The starting design is a 70-residue minibinder with three helices, modelled against a tetratricopeptide repeat protein from Alphaproteobacteria. Every structure described here is predicted, and each effect rests on a computed assessment of the interface rather than on a measurement.

Target sequence: MRSMILATVLALPTVAFAAGGGDDSAPTPTSAEKACMKLGKVLADDGKTCVAPSSGALDDAALYQAARAFAYAGQYPETLAVLAAMNDAQDDRVLTYKGFVHRKQGDLEMGNAYYRQAIAKNPDNFLARSYMGQGFVEAGDLVAAAAQLKEIRARGGAGSWAEVSLTKAIESGTTYSY

Starting design: NDDLLKEIRKLAKEIYKFFLNNDGPPDIDDPEFKKLLKEYQKVRKEYLKKEKKHGGHGDPDDKFLKKKKE

Backbone model:
Amino acid sequence: MRSMILATVLALPTVAFAAGGGDDSAPTPTSAEKACMKLGKVLADDGKTCVAPSSGALDDAALYQAARAFAYAGQYPETLAVLAAMNDAQDDRVLTYKGFVHRKQGDLEMGNAYYRQAIAKNPDNFLARSYMGQGFVEAGDLVAAAAQLKEIRARGGAGSWAEVSLTKAIESGTTYSY
Amino acid sequence: NDDLLKEIRKLAKEIYKFFLNNDGPPDIDDPEFKKLLKEYQKVRKEYLKKEKKHGGHGDPDDKFLKKKKE
Repeated sequence: MRSMILATVLALPTVAFAAGGGDDSAPTPTSAEKACMKLGKVLADDGKTCVAPSSGALDDAALYQAARAFAYAGQYPETLAVLAAMNDAQDDRVLTYKGFVHRKQGDLEMGNAYYRQAIAKNPDNFLARSYMGQGFVEAGDLVAAAAQLKEIRARGGAGSWAEVSLTKAIESGTTYSY
Repeated sequence: NDDLLKEIRKLAKEIYKFFLNNDGPPDIDDPEFKKLLKEYQKVRKEYLKKEKKHGGHGDPDDKFLKKKKE
């Protein structure tokens, strides 16, 4: 019996701790967060109040997570409004999600321009590489998409959401919905 | 339509297998790889042409625009 396989693999529950934050998974907003998002707003730290992105009530970490949530929900004007409230317009994460919005709205050239800027600022920005690669899939350029996947893997991004989502896009061959 | 999309996915998975087994970039001169890539591009172009005819608008949420009319 291979019961040792079960115990050894499950020793990675610490991954579940990490997967609850940041960039390691698709955003999973709570019911309270979704309620604020329907109003074009962000749930404040009190867990009750919906505040405007420009209110000054949110730090960059909260704004970044809200931008991710809006982006994945397809709320692109709200995504951009949240990004505009962040302190550094040249933050590689800001550039990444500007690229995401342009790509999702059909402007692959502008999307790639933003992704390249994000990657120039941080060559290990796996999400920017993944989203640019997904744009290459949308353009039918599976070779360029695979090149980005290899960069993610070579830079230590194996197992990341960036690597998983780009792999799914390449396997789909045309579009990828999350 | 669904048949073209299924063929695209099949071809994309076949092409992806070339990336799984290579330590470097895929051998773009491999005859099987070139054949798969050519067929993928052909079927993809046909699929996108049909999507245009059946209401593939630039809506930010494309899943609401892909109505089944068949």

Residues numbered up to 70 are the binder's, and every higher number named belongs to the target. On the binder's first helix, I8 and R9 lie against the target's S172 to T174, A12 and K13 meet E171, I15 touches L142, and F19 rests on A146. Y16 hydrogen bonds to R153 while packing against T167, I170 and E171. On the second helix, F33 touches the target's V143, and Y40, Q41 and R44 make hydrogen bonds to its backbone. Each design below is made from, and compared with, the best one so far, called the template.

What does I15V do? I15, on the first helix, packs against the target's L142. Predicted binding is essentially unchanged, and the template stays. Valine still reaches L142, and in a shifted pose the binder's L37 meets V143. This hydrophobic contact can apparently spare one carbon.

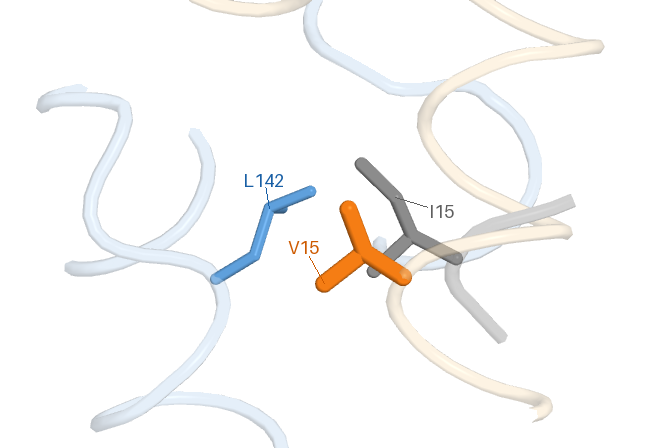
I15V beside the target's L142, with the old side chain in gray, the new one in orange and the target's residues in blue. These views use one predicted model apiece and draw its polar contacts as dashes; only those that persist from model to model count as bonds in the text.

What comes of D23T/P60T? D23 is in a loop and P60 in the third helix, and neither has a lasting contact with the target. The pair leaves predicted binding about where it was and is not kept. Neither threonine finds a partner. The binder resettles so that Y16 touches the target's L149 and F19 touches V143, with no evident benefit.

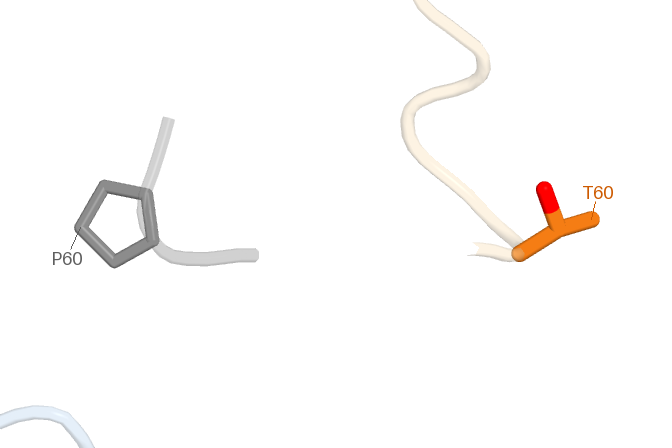
P60T, with the old binder overlaid on the new pose and no target residue near enough to draw.

How does I28L fare? The loop residue I28 does not consistently touch the target. Predicted binding is again unchanged, so isoleucine remains. Leucine does reach the target's V143, and the altered pose brings Y16 to L149, F19 to K150 and P60 to T175. Extra contacts do not necessarily add up to a better interface.

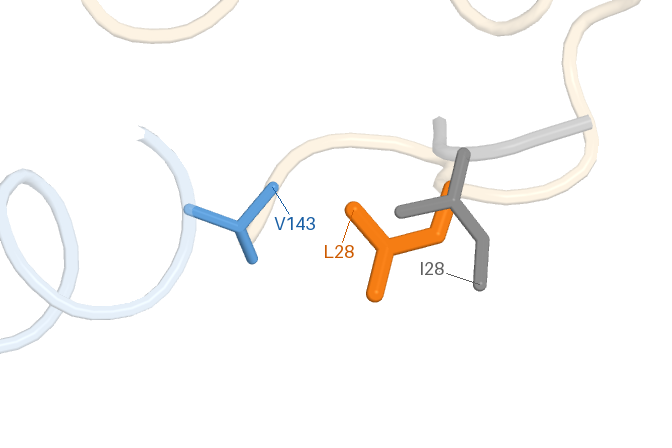
I28L, shown with the target's V143.

What happens with L20E? L20 follows F19 on the first helix and has no regular partner on the target. Predicted binding is improved, and this design becomes the template. The pose adjusts and E20 forms a salt bridge with the target's R153, the arginine that also hydrogen bonds to Y16. The likely reason is that an idle hydrophobic side chain has given way to a negative charge within reach of a positive one.

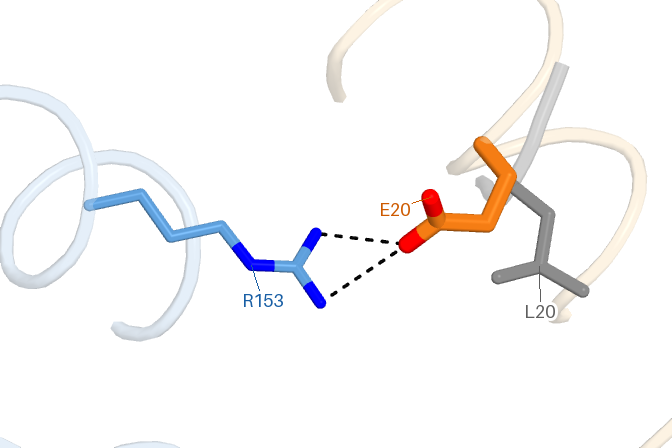
L20E, shown with the target's R153.

What is the effect of P25D/K68V? P25, in the loop after the first helix, grazes the target's V143 and A147, while K68 on the third helix makes no steady contact. Together they improve predicted binding, and both are carried forward. V68 also stays off the target, D25 just brushes K150, and A12 loses its contact with E171 as the binder moves. An acid near a lysine is a plausible source of the gain, but the contact is faint and neither mutation is tested alone.

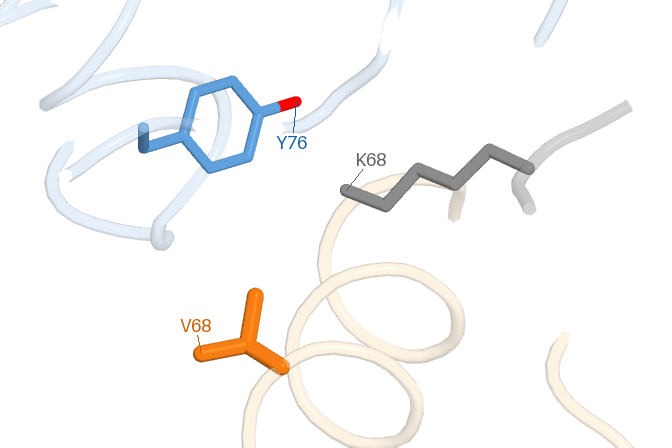
K68V and the target's Y76, with the old binder superimposed on the new pose.

What about P26A/D62N? In this template, neither P26 in the loop nor D62 in the third helix is in steady contact with the target. There is no real change in predicted binding, and the template stands. With the pose shifted, A26 packs against the target's V143, N62 skims S177 and F19 picks up I170. A small nonpolar residue seems acceptable at position 26, though it brings no advantage here.

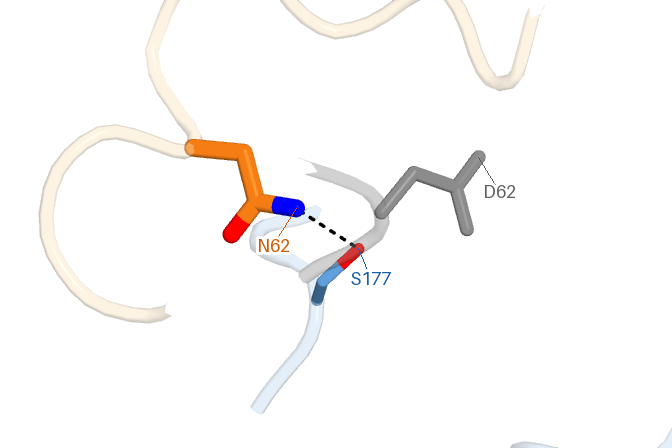
D62N and the target's S177, with the old binder superimposed on the new pose.

How does the binder respond to Y16K/F33L? Y16 hydrogen bonds to the target's R153 and lies across T167, I170 and E171, whereas F33 on the second helix now only grazes V143. Predicted binding is sharply reduced, and the design is dropped. The binder can no longer be placed with confidence, so there are no new contacts to read. The loss of Y16 is the likelier cause: lysine lacks its broad ring and would put a positive charge near R153. A share for F33L cannot be excluded.

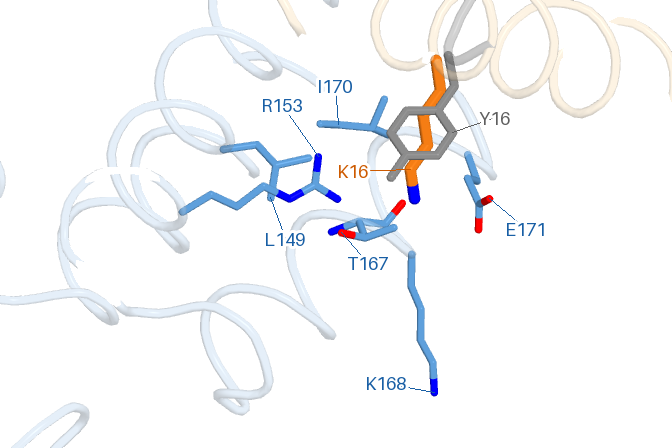
Y16K overlaid on the template's pose, among the target's L149, R153, T167, K168, I170 and E171.

What follows from Y40T/R44Y? Both positions are on the second helix. Y40 packs against the target's G140, L142 and G173 and hydrogen bonds to the backbone of G173. R44 lies on A139 and G140 and hydrogen bonds to the backbone of E138 and A139. Predicted binding is greatly reduced, with no reliable placement of the binder, and the template is retained. Threonine is probably too short to span the surface that Y40 covers, and tyrosine cannot reproduce arginine's several hydrogen bond donors. How the loss divides between the two is unknown.

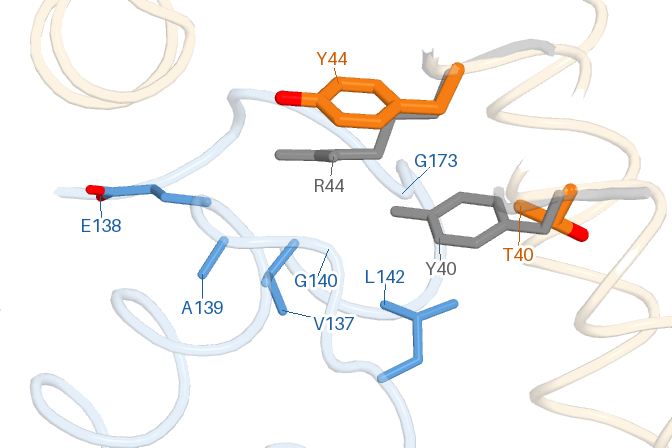
Y40T/R44Y overlaid on the template's pose, with the target's V137, E138, A139, G140, L142 and G173.

Where does L5E/F64Y lead? L5, near the start of the first helix, touches the target's T174, and F64 on the third helix has no steady contact. Predicted binding comes out about the same, and neither mutation is adopted. E5 and Y64 both stay clear of the target. In the shifted pose the binder's Y47 takes up T174, Y16 gains L149, and F19 leaves L142. The contact made by L5 appears to be replaceable.

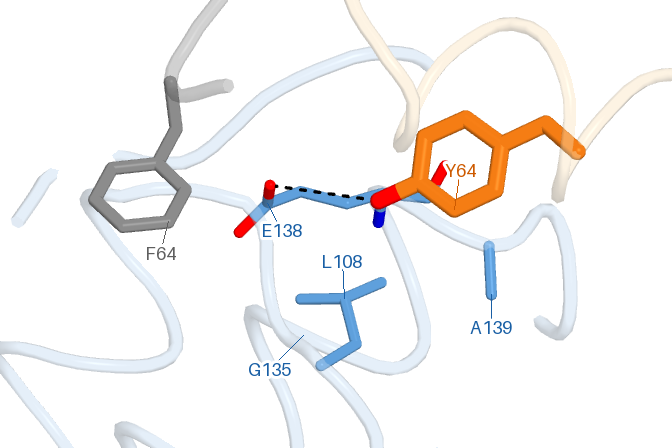
F64Y with the target's L108, G135, E138 and A139, the old binder overlaid on the new pose.

What does E70N do? E70, the binder's final residue, has no settled contact with the target. Predicted binding is unchanged, as is the template. Asparagine finds no partner either, which suggests that this negative charge matters little to the interface.

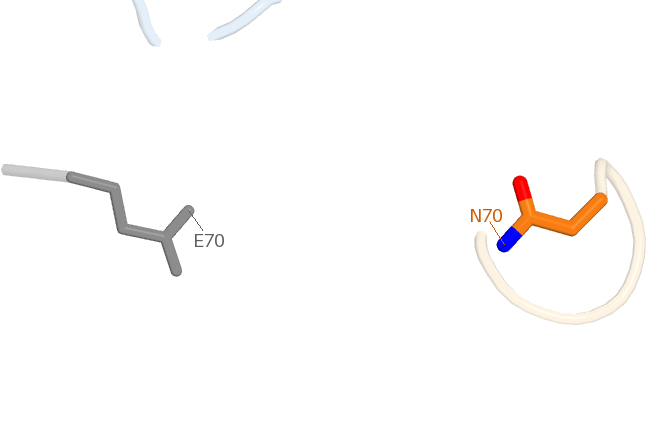
E70N, with the old binder overlaid on the new pose and no target residue within drawing range.

What comes of D23G/F33V? D23 in the loop lightly touches the target's K150, and F33 lightly touches V143. Predicted binding is improved, making this the new template. Neither new residue holds a contact, but the pose changes, and D25 now packs against K150 while P26 settles onto V143 and A146. Glycine may let the loop bend more favorably, or the smaller valine may make room for it, and this design cannot separate the two. That F33 can be given up here also supports Y16K as the main trouble in Y16K/F33L.

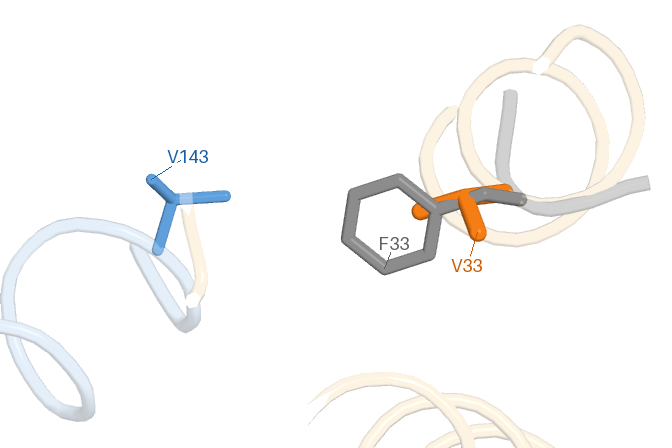
F33V, shown with the target's V143.

How does D62N/K66A fare? Both residues are on the third helix, without lasting contacts to the target. Predicted binding holds level, and the pair is set aside. N62 and A66 remain out of contact. Elsewhere, A12 meets the target's S172, K13 forms a backbone-to-backbone hydrogen bond with E171, and R44 loses its hydrogen bond to A139, changes that seem to have little net effect.

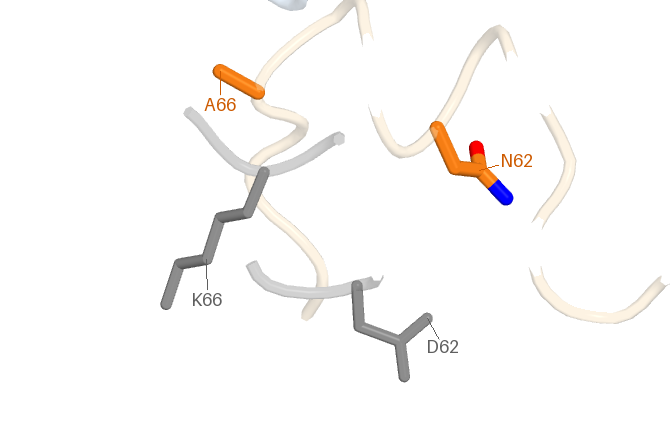
D62N/K66A, with the old binder overlaid on the new pose and no target residue close enough to show.

What happens with F19L? F19, on the first helix, covers the target's L142, V143 and A146. Predicted binding is reduced by a wide margin, so phenylalanine stays. Leucine touches the same three residues, but the binder shifts: D25 no longer packs against K150, and P26 comes off V143 and A146. New contacts from Y16 to L149 and from I28 to V143 do not compensate. The large, flat ring probably fills this patch in a way that also seats the neighboring loop, and hydrophobicity alone is not enough.

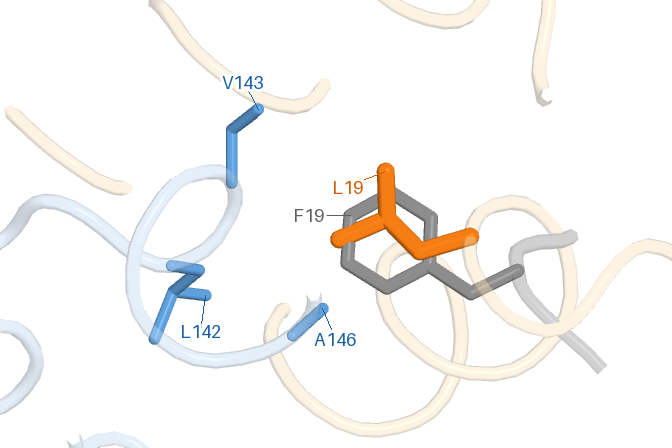
F19L, shown with the target's L142, V143 and A146.

What does D62N do by itself? D62 on the third helix still has no regular contact with the target. Predicted binding is unchanged, and the mutation is not kept. N62 is equally unengaged, so the charge here seems to be incidental.

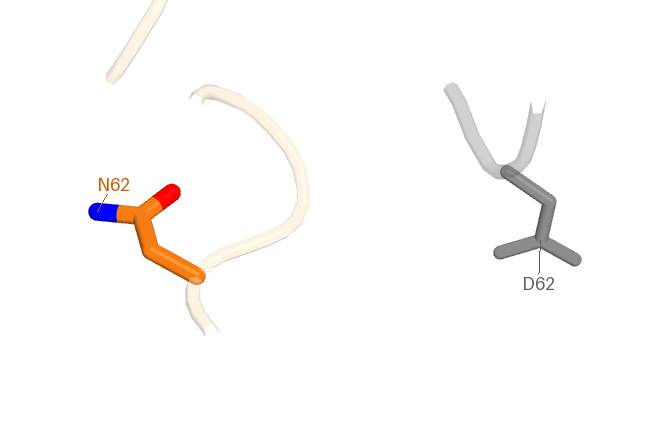
D62N, with the old binder superimposed on the new pose and no target residue near enough to draw.

And K66A by itself? K66, further along that helix, also lacks a steady contact. It makes no appreciable difference to predicted binding, and the template stays. Alanine gains no contact. With both single mutations neutral, the flat result for D62N/K66A is unlikely to conceal a gain cancelled by a loss.

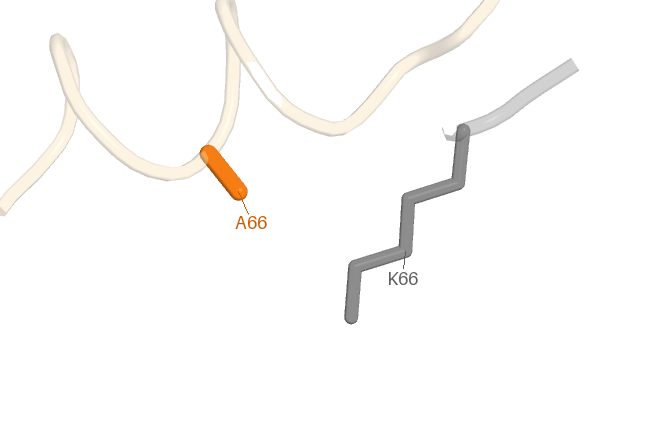
K66A, with the old binder superimposed on the new pose and no target residue within drawing range.

What is the effect of P26I/E70Y? P26 now rests on the target's V143, A146 and A147, while E70 has no steady contact. Predicted binding is reduced, and the design is passed over. I26 keeps V143 and A146 but misses A147, and Y70 reaches the target's Y178. As the pose moves, I28 touches V143, and F19 trades L142 and V143 for L149. The bulkier, branched isoleucine may push F19 off its patch, which would fit the tolerance of alanine in an earlier template, though Y70 could also contribute.

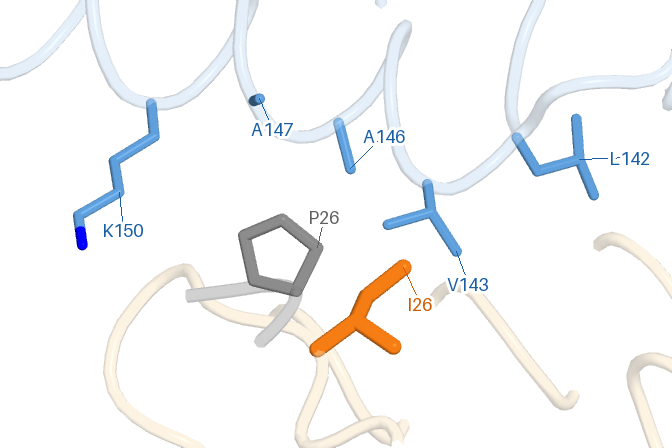
P26I, shown with the target's L142, V143, A146, A147 and K150.

What about R9K/D62N? R9 on the first helix packs against the target's S172, and D62 is out of contact. Predicted binding is much the same, and the template is left as it is. K9 packs against S172 too, and N62 has no steady partner. Since D62N is neutral alone, lysine appears to be an adequate substitute, presumably because either long side chain can supply this contact.

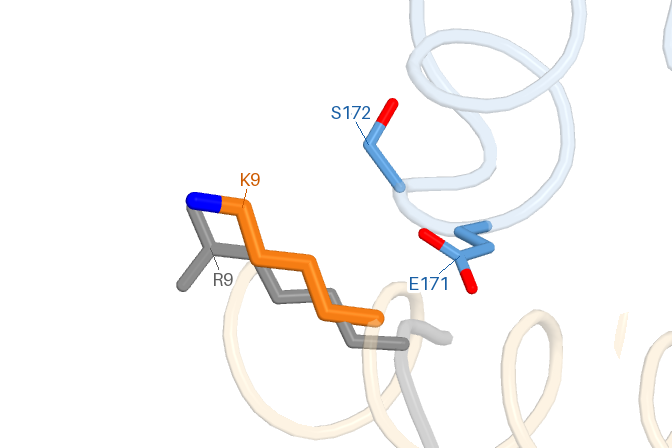
R9K, shown with the target's E171 and S172.

How does the binder respond to E20R/P26R? E20 forms the salt bridge with the target's R153, and P26 lies on V143, A146 and A147. The pair brings a large reduction in predicted binding and is discarded. Neither arginine holds a contact. D25 loses both its packing and a salt bridge with K150, and R44 no longer packs against A139, while I28 gains V143. Two new positive charges near the target's K150 and R153 are probably repelled, and arginine is a poor match for the nonpolar spot under P26. Their separate effects are not resolved.

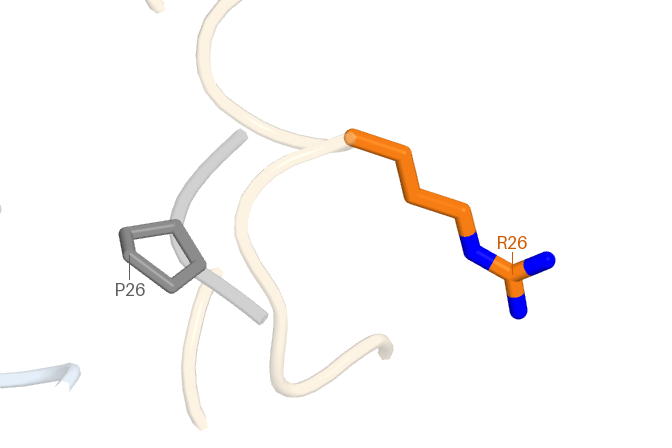
P26R, with the old binder overlaid on the new pose and no target residue close enough to show.

The best design overall is the template reached with D23G/F33V, which carries L20E/D23G/P25D/F33V/K68V relative to the start. Its predicted binding is greatly improved over the starting design, and its interface is modelled with confidence.

Final design: NDDLLKEIRKLAKEIYKFFENNGGDPDIDDPEVKKLLKEYQKVRKEYLKKEKKHGGHGDPDDKFLKKVKE

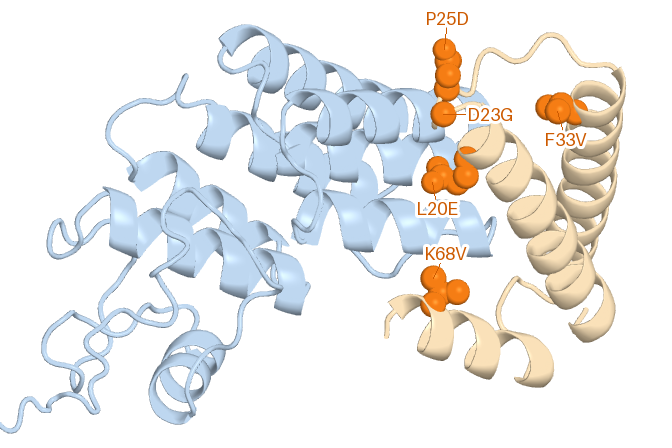
The whole final complex, with the target in pale blue, the binder in pale orange and the side chains that differ from the start as orange spheres.

What does this target want from a binder? The predictions favor a large aromatic ring at binder position 19 over the target's L142, V143 and A146, with a compact proline at 26 beside it and hydrophobic support from 15 and 37. They favor acids facing the target's basic residues, most clearly E20 opposite R153 and probably D25 opposite K150. They also favor keeping Y16, which combines packing with a hydrogen bond to R153, and Y40 and R44, which with Q41 hydrogen bond to the target's backbone at E138 to G140 and G173. The evidence for Y16, P26, Y40 and R44 comes from paired mutations and is less direct.

Positions 5, 9, 15 and 28 tolerate the substitutions tried, and the third helix appears to contribute little. The changes to avoid, by these predictions, are shrinking the aromatic residues at 16, 19 and 40, replacing R44, crowding position 26, and placing positive charge near the target's K150 and R153.